Design review of a minibinder against a phage tail assembly protein

Target, phage tail assembly protein: MNPMQPDPAANDSQADASAAAAIAAPDHDDPATHTLDTPLVRGNQTITSITLRKPKSGELRGVSLSDLVSLDVVALSKVLPRISSPMLTEADVAAIDPADLVQLGGIFAGFLMPKAVKSRLASQTA

Starting binder: NNKSESKSSFKARAERLKKELEKILEELIKELKDDPDNEELRIAILVLAGFIRFLKKVIKENS

A model of the two together, with the target as the first chain:
């Protein structure tokens, strides 16, 4: 066994604490930063990392659930510019290396995941 | 530094992520059967299935 690890029974108690924290604090989906494996060069600027924030409901307008199920480059190209820092263009998104796009897509999918399900996912991957 | 190793590492990481998400998807589908009106589970299943499909596509294009 790994004596350096926290007690697994604390995770069961953590389920109640997570619910209390959600009630007491605003949405904890803080911006997430991904360091690009392949920096994005545009003009005089080299972008080495991209920070995504959780989209507001109005920022998802025009992106249907069927588009999200496909998660194709076109759907991401419409949403990522709205929520990225530095601000990306659709052309920038199209130029992102596939490995980096997977990471950014994962961050975005995580923002869409219901909070109760995210708590369960964190439990299972720990 | 190592382009060819970097591409191999990406594929291995993407495959591992895909397999973990497929396990979770199966569990969510079982839970939905017991609670079929659960909109949060429905949304989660759709989002997760979409991301898994995306991973399959990226892995295939880079194999």
């Amino acid at each position: 066994m790994n004596p350096m690890q926290p007690d697994p029974a604390a995770n069961d108690s953590q389920a109640d604490a997570s619910a209390a924290a959600a009630i007491a604090a605003p949405d904890h989906d803080d911006p997430a930063t991904h360091t690009l494996d392949t920096p994005l060069v545009r003009g005089n600027q080299t972008i080495t990392s991209i920070t995504l924030r959780k989209p507001k409901s109005g920022e998802l307008r025009g992106v249907s659930l069927s588009d999200l199920v496909s998660l194709d480059v076109v759907a991401l190209s419409k949403v990522l510019p709205r929520i990225s820092s530095p601000m990306l263009t659709e052309a920038d998104v199209a130029a992102i290396d596939p490995a980096d796009l997977v990471q950014l897509g994962g961050i975005f999918a995580g923002f869409l995941m219901p909070k109760a399900v995210k708590s369960r996912l964190a439990s299972q991957t720990a | 530094n190592n382009k060819s190793e970097s591409k191999s590492s990406f594929k291995a990481r993407a495959e591992r992520l895909k397999k973990e998400l497929e396990k979770i998807l199966e569990e969510l589908i079982k839970e939905l059967k017991d609670d079929p009106d659960n909109e949060e589970l429905r949304i989660a299943i759709l989002v997760l299935a979409g991301f898994i499909r995306f991973l399959k596509k990226v892995i295939k294009e880079n194999s």

All structures and binding effects described here were computed, and none was measured.

Step 1. The binder was changed from E to Q at position 20 and from E to D at position 40. E20, on helix 1, had no steady target contact, while E40, on helix 2, lay against target P114. The predicted verdict for binding was an improvement, and this variant became the current lead. D40 kept the P114 contact, and Q20 grazed target D16, A17 and A20. Binder L21 also reached target A20, and binder A44 reached target M113. Removing a negative charge near target D16 may have helped, as may the shorter acid beside the proline, but their effects were not separated.

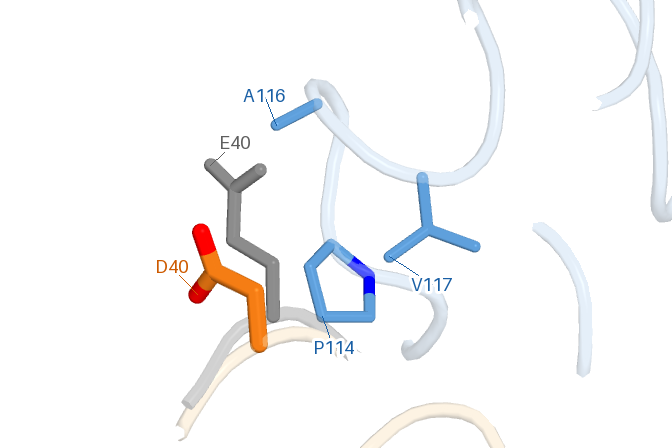
E to D at binder position 40 near target P114, A116 and V117, with the old binder laid onto the new pose, the old side chain gray, the new one orange and target residues blue. Here and below, any dashes link polar atoms that lie close in one sampled model; only those that persist from model to model count as bonds in the text.

Step 2. The substitutions were D to M at position 40 and F to M at position 54, both on helix 2. Binder D40 had touched target P114, and F54 had filled a hydrophobic patch of target L71, V73, L76, L101 and V102. In this variant, predicted binding was far weaker than in the current lead, which was kept. No reliable binding arrangement emerged, so new contacts could not be read. A flexible methionine may have filled the patch less well than a broad, rigid ring, though losing the aspartate could also have mattered.

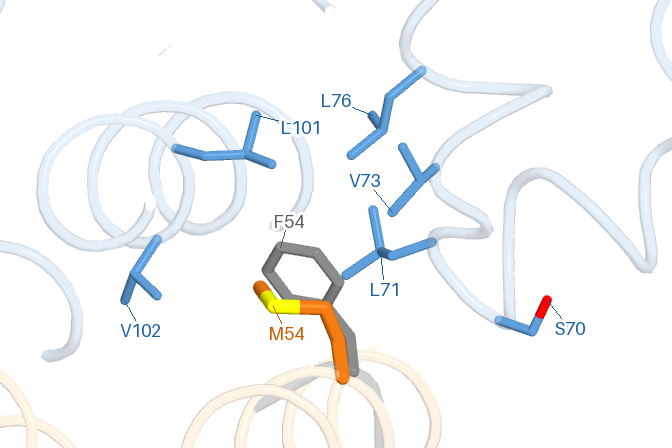
F to M at binder position 54, with the variant laid onto the earlier design's pose beside target S70, L71, V73, L76, L101 and V102.

Step 3. Helix 2 was changed from V to T at position 47 and from N to I at position 62. V47 had nestled against target A109, L112 and M113, and N62, near the binder's end, had met target P98. The model indicated severely impaired binding, and the pair was dropped. The variant could not be placed on the target with confidence. Threonine has nearly the shape of valine but would bring a hydroxyl into nonpolar surroundings, a plausible cost that could not be distinguished from the effect of I62.

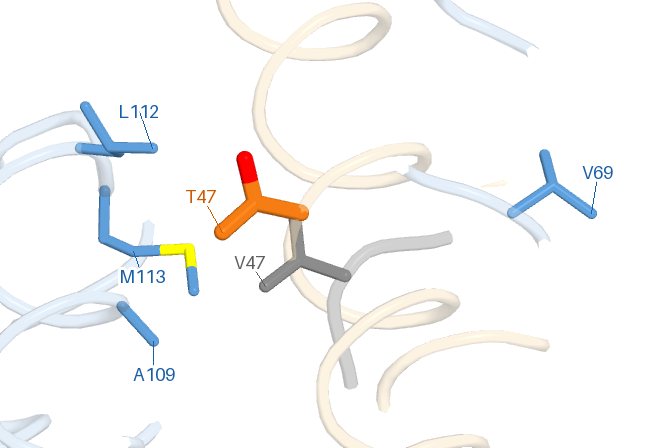
V to T at binder position 47, with target V69, A109, L112 and M113.

Step 4. This step combined D to L at position 40 with L to Y at position 46. Binder D40 had rested on target P114, and L46, also on helix 2, on target V69. Relative to the current lead, the pair made a much poorer predicted binder and was discarded. The position of the binder was too uncertain to assign contacts. Tyrosine may have been too bulky beside target V69, or leucine a poor replacement for an acid near the start of the helix.

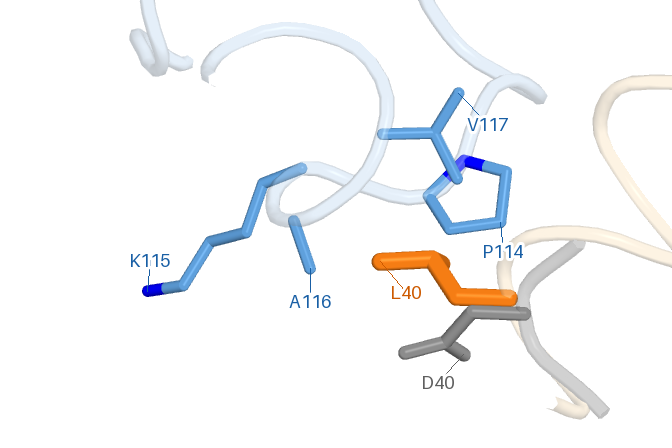
D to L at binder position 40, with the variant laid onto the earlier design's pose beside target P114, K115, A116 and V117.

Step 5. Helix 1 was changed from R to V at position 13 and from L to I at position 28. Binder R13 had lain against target D16, and L28 against target V117. With these in place, the target was predicted to be engaged worse than by the current lead, which stayed. V13 still touched target D16, but I28 only brushed V117. Binder L48 gained target M113, while binder F54 lost target L76. Likely costs included the loss of a positive charge beside an acid and the different shape of isoleucine, whose branch lies closer to the backbone.

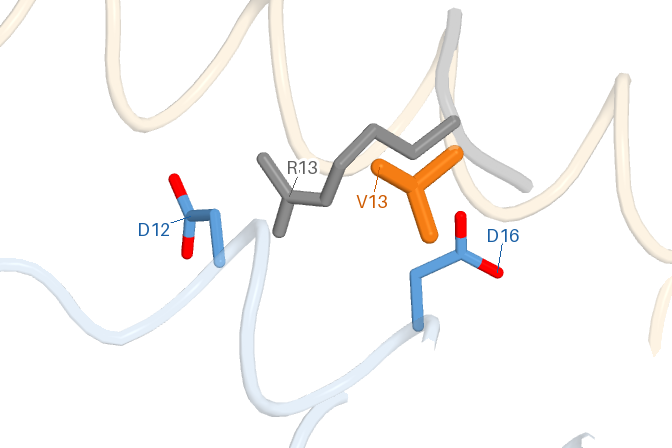
R to V at binder position 13, with the old binder laid onto the new pose beside target D12 and D16.

Step 6. The substitutions were R to S at position 16 and F to A at position 51. Binder R16, on helix 1, had formed salt bridges with target D12 and D16. F51, on helix 2, had covered target A19, I23, L71, G105, G106 and A109. The computed verdict was a large impairment, and neither substitution was retained. No trustworthy model of the complex resulted. Glycines leave room on a helix for a partner's ring, so alanine probably left a hollow over target G105 and G106, although the salt bridges were removed at the same time.

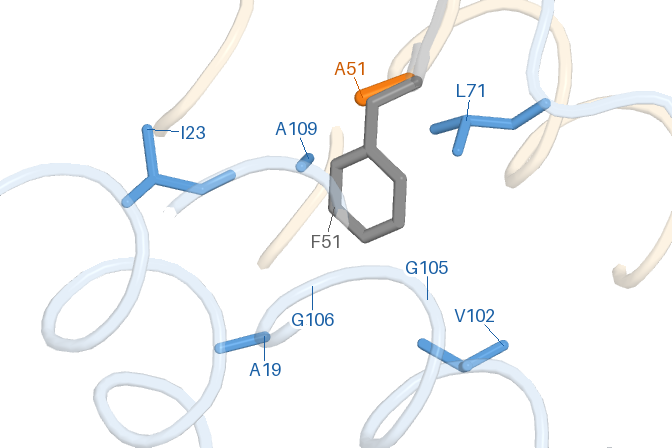
F to A at binder position 51, with the variant laid onto the earlier design's pose beside target A19, I23, L71, V102, G105, G106 and A109.

Step 7. Helix 2 was changed from F to Y at position 51 and from L to I at position 55. Binder F51 had occupied the surface around target G105 and G106, and L55 had touched target V102. In this variant, modelled binding was stronger than in the current lead, and it took over that role. Y51 kept the ring's contacts except target A19 and added hydrogen bonds to the backbone of target V102 and G106. I55 stayed on V102. Binder F54 traded target V102 for G105, and the contacts gained by binder L21 and A44 in step 1 disappeared. A hydroxyl anchoring an already well-placed ring was the likeliest benefit, though I55 may have contributed.

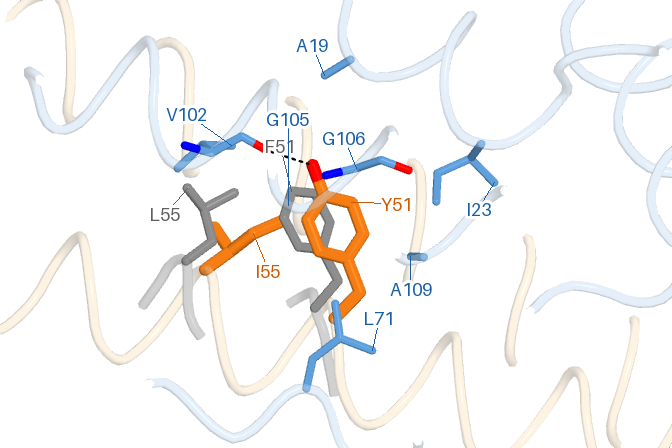
F to Y at binder position 51 and L to I at position 55, with target A19, I23, L71, V102, G105, G106 and A109.

Step 8. This step paired F to Y at position 10 with D to V at position 40. Binder F10, on helix 1, had packed against target P98, A99 and V102, and D40 against target P114. The model reported impaired binding, so the current lead stood. V40 kept its proline contact, but Y10 touched only P98 and A99, and binder I55 also lost target V102. The added hydroxyl made no evident hydrogen bond to the target here and may have disturbed the packing around V102. Losing the aspartate was another possible cause.

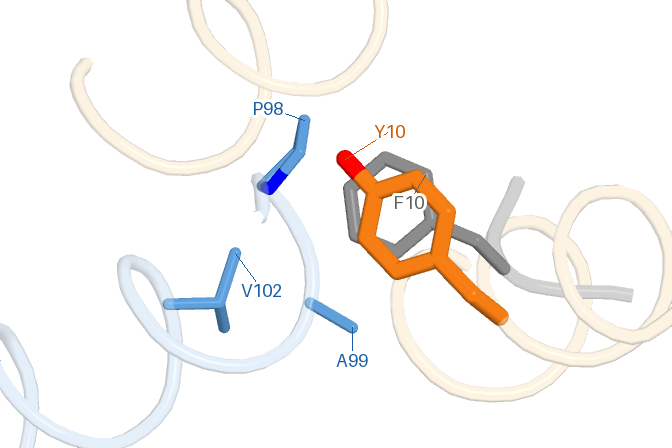
F to Y at binder position 10, with target P98, A99 and V102.

Step 9. The binder was changed from D to N at position 40 and from V to T at position 47. D40 had contacted target P114, and V47 had contacted target A109, L112 and M113. Relative to the current lead, the result was a poorer predicted binder and was set aside. Both new residues kept the same partners, while binder F54 lost target G105. Since the shapes hardly changed, the cost was probably chemical: a lost charge at 40, a hydroxyl against nonpolar side chains at 47, or both.

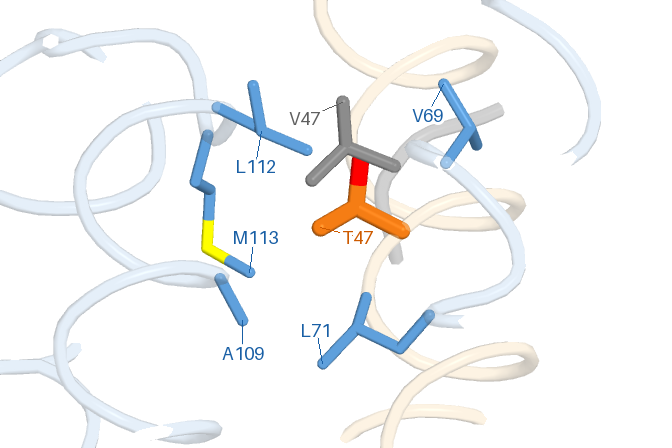
V to T at binder position 47, with target V69, L71, A109, L112 and M113.

Step 10. Helix 1 was changed from I to L at position 24 and from L to F at position 28. In the starting design, I24 had touched target L121, and L28 still lay on target V117. With these substitutions, the target was predicted to be engaged better, and the variant became the current lead. L24 lay on target R120, and F28 spanned V117 and R120. Binder E27 gained a salt bridge to R120, and binder L17 and L21 reached target Q124. Three binder contacts were lost: R16 with target D16, L17 with target A19, and A44 with target V117. The pair apparently seated helix 1 more fully, with nonpolar groups along the arginine's long side chain and acids at its charged tip.

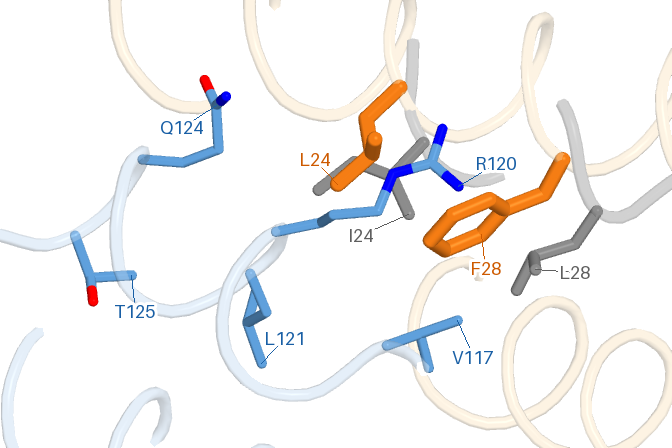
I to L at binder position 24 and L to F at position 28, with target V117, R120, L121, Q124 and T125.

Step 11. The substitutions were S to P at position 4 and I to M at position 43. Binder S4, early in helix 1, had no steady contact, while I43, on helix 2, had touched target A22 and P114. The predicted verdict was essentially no change, and the current lead remained. Binder P4 stayed clear of the target, and M43 kept P114 while exchanging A22 for V69. One nonpolar contact seemed to substitute for another.

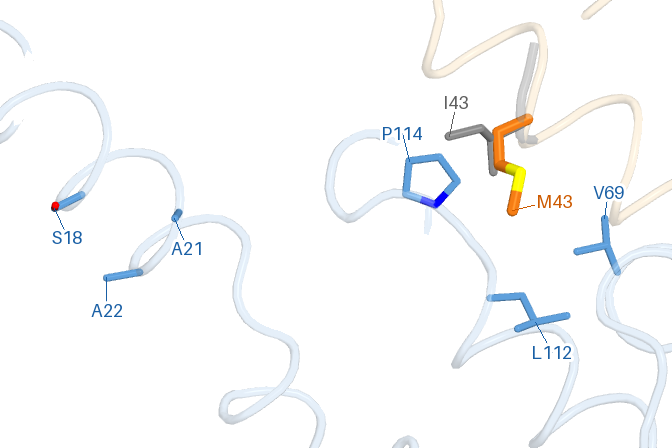
I to M at binder position 43, with target S18, A21, A22, V69, L112 and P114.

Step 12. Helix 1 was changed from S to E at position 6 and from D to G at position 34. Neither original residue had a lasting target contact. Computed binding in this variant was about as strong as in the current lead, and the pair was not adopted. Neither new residue engaged the target, which probably explained the lack of effect.

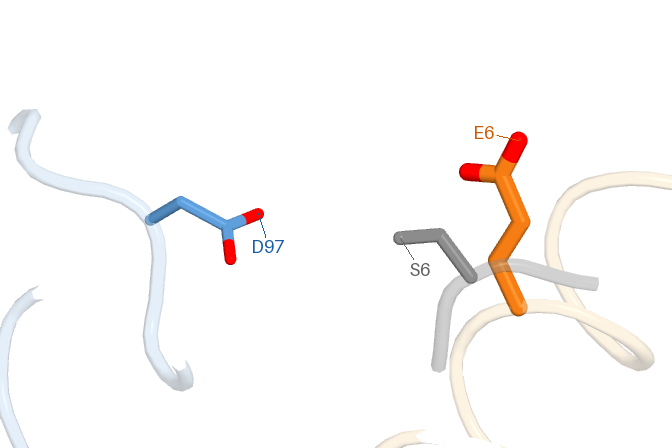
S to E at binder position 6, with target D97.

Step 13. This step combined L to K at position 17 with V to I at position 47. Binder L17, on helix 1, had rested on target Q124 and T125, and V47 on target A109, L112 and M113. The model indicated impaired binding, and the variant was dropped. K17 lay against target V102 instead, while I47 kept all three partners. Binder Y51 lost a contact with target L121, and binder F54 lost target L71. The extra carbon at 47 may have crowded a snug site and displaced the rings, though the lysine could have shared the responsibility.

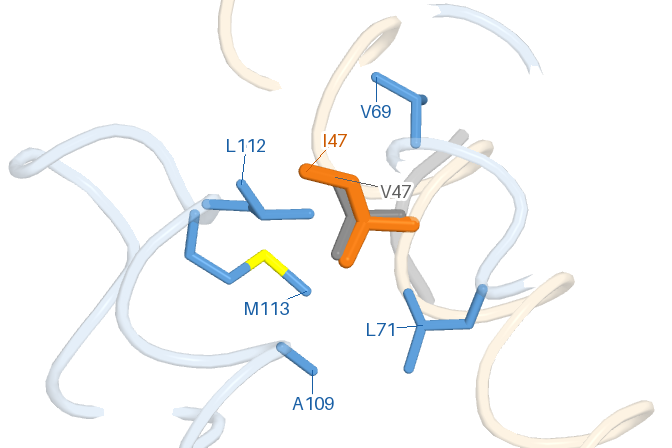
V to I at binder position 47, with target V69, L71, A109, L112 and M113.

Step 14. The binder was changed from S to D at position 6 and from L to M at position 46. S6 had no steady partner, and L46 had touched target V69. Relative to the current lead, the pair made a roughly equivalent predicted binder and was not carried forward. D6 made no regular contact, while M46 kept V69 and added target S18 and A19. The flexible side chain evidently fitted, but its extra contacts brought no clear benefit.

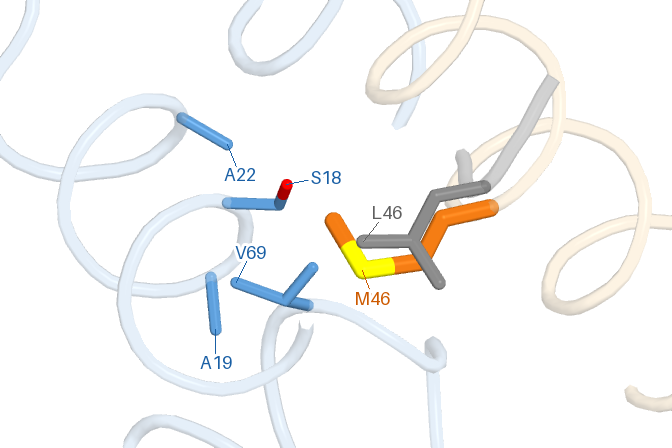
L to M at binder position 46, with target S18, A19, A22 and V69.

Step 15. The substitutions were L to K at position 17 and V to L at position 58. Binder L17 had contacted target Q124 and T125, and V58, on helix 2, had contacted target P98 and V102. With both in place, the target was predicted to be engaged about as well as by the current lead, which was retained. K17 again lay on V102, and L58 touched target L101 and V102. Binder L21, F28 and L46 lost target Q124, V117 and V69, respectively. Tolerance of K17 here pointed toward I47 as the problem in step 13, unless L58 was compensating for the lysine.

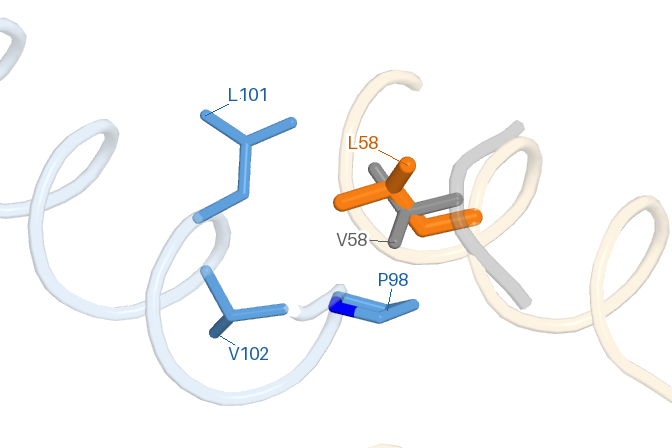
V to L at binder position 58, with target P98, L101 and V102.

Step 16. The binder was changed from E to K at position 31 and from G to E at position 50. E31, on helix 1, had formed a salt bridge with target R120, and G50, on helix 2, had just grazed target S70 and L71. The computed verdict was an impairment, so the current lead was kept. The binder shifted on the target, with K31 only skimming Q124 and E50 pressing on V69 and S70. Binder L17 and L21 lost target Q124, and L24 lost R120, while F28 gained target L121 and A44 gained V117. A new salt bridge also appeared between binder R13 and target D37. Charge reversal beside R120, added bulk at a close approach, or both could have caused the shift.

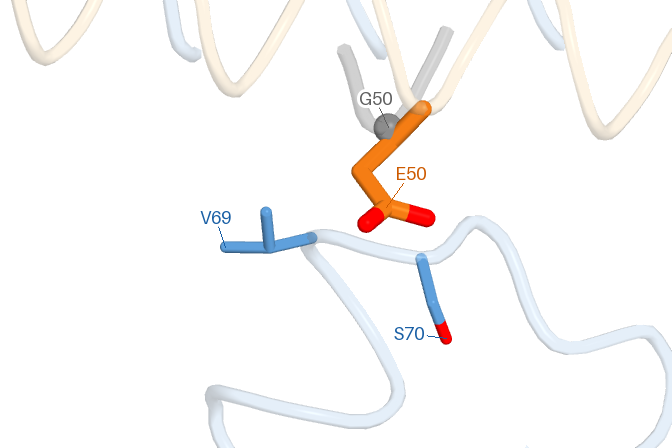
G to E at binder position 50, with target V69 and S70.

The best design overall came from step 10 and carried Q20, L24, F28, D40, Y51 and I55. Its predicted binding was far better than that of the starting binder, and its interface was modelled with confidence.

Final binder: NNKSESKSSFKARAERLKKQLEKLLEEFIKELKDDPDNEDLRIAILVLAGYIRFIKKVIKENS

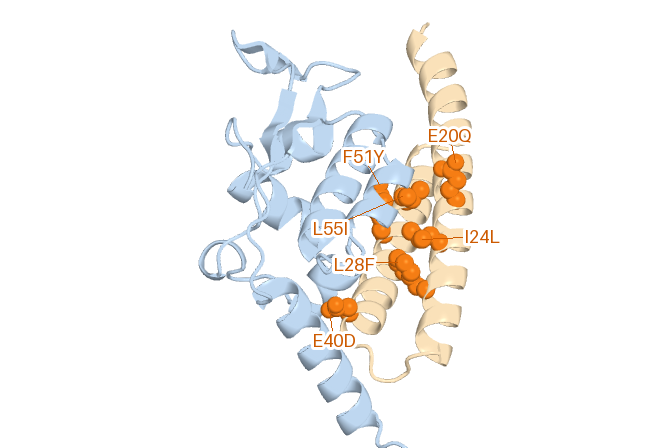
The whole final complex, with the target pale blue, the binder pale orange and the side chains that differ from the start shown as orange spheres.

The predictions favored a largely hydrophobic helix 2 built around three binder residues. Y51 placed a ring over target G105 and G106 and hydrogen bonded to the target backbone, F54 filled the patch around target L71, V73, L76 and L101, and the small, nonpolar V47 met target A109, L112 and M113. Binder F10, I55 and V58 added nonpolar cover around target V102. On helix 1, the predictions favored L24 and F28 along target R120, with the acids E27 and E31 pairing with its charge. Aspartate was the preferred residue at binder position 40, beside target P114, since every variant that replaced it fared worse.

The predictions argued against removing the ring at binder position 51 or 54, adding polarity or bulk at 47, using tyrosine at 10 or 46, reversing the charge at 31, and replacing the glycine at 50 with glutamate. Because every substitution was tested with a partner, these cautions remained inferences. Methionine at 43 or 46, leucine at 58 and the changes at 4, 6 and 34 appeared to be tolerated without a predicted gain.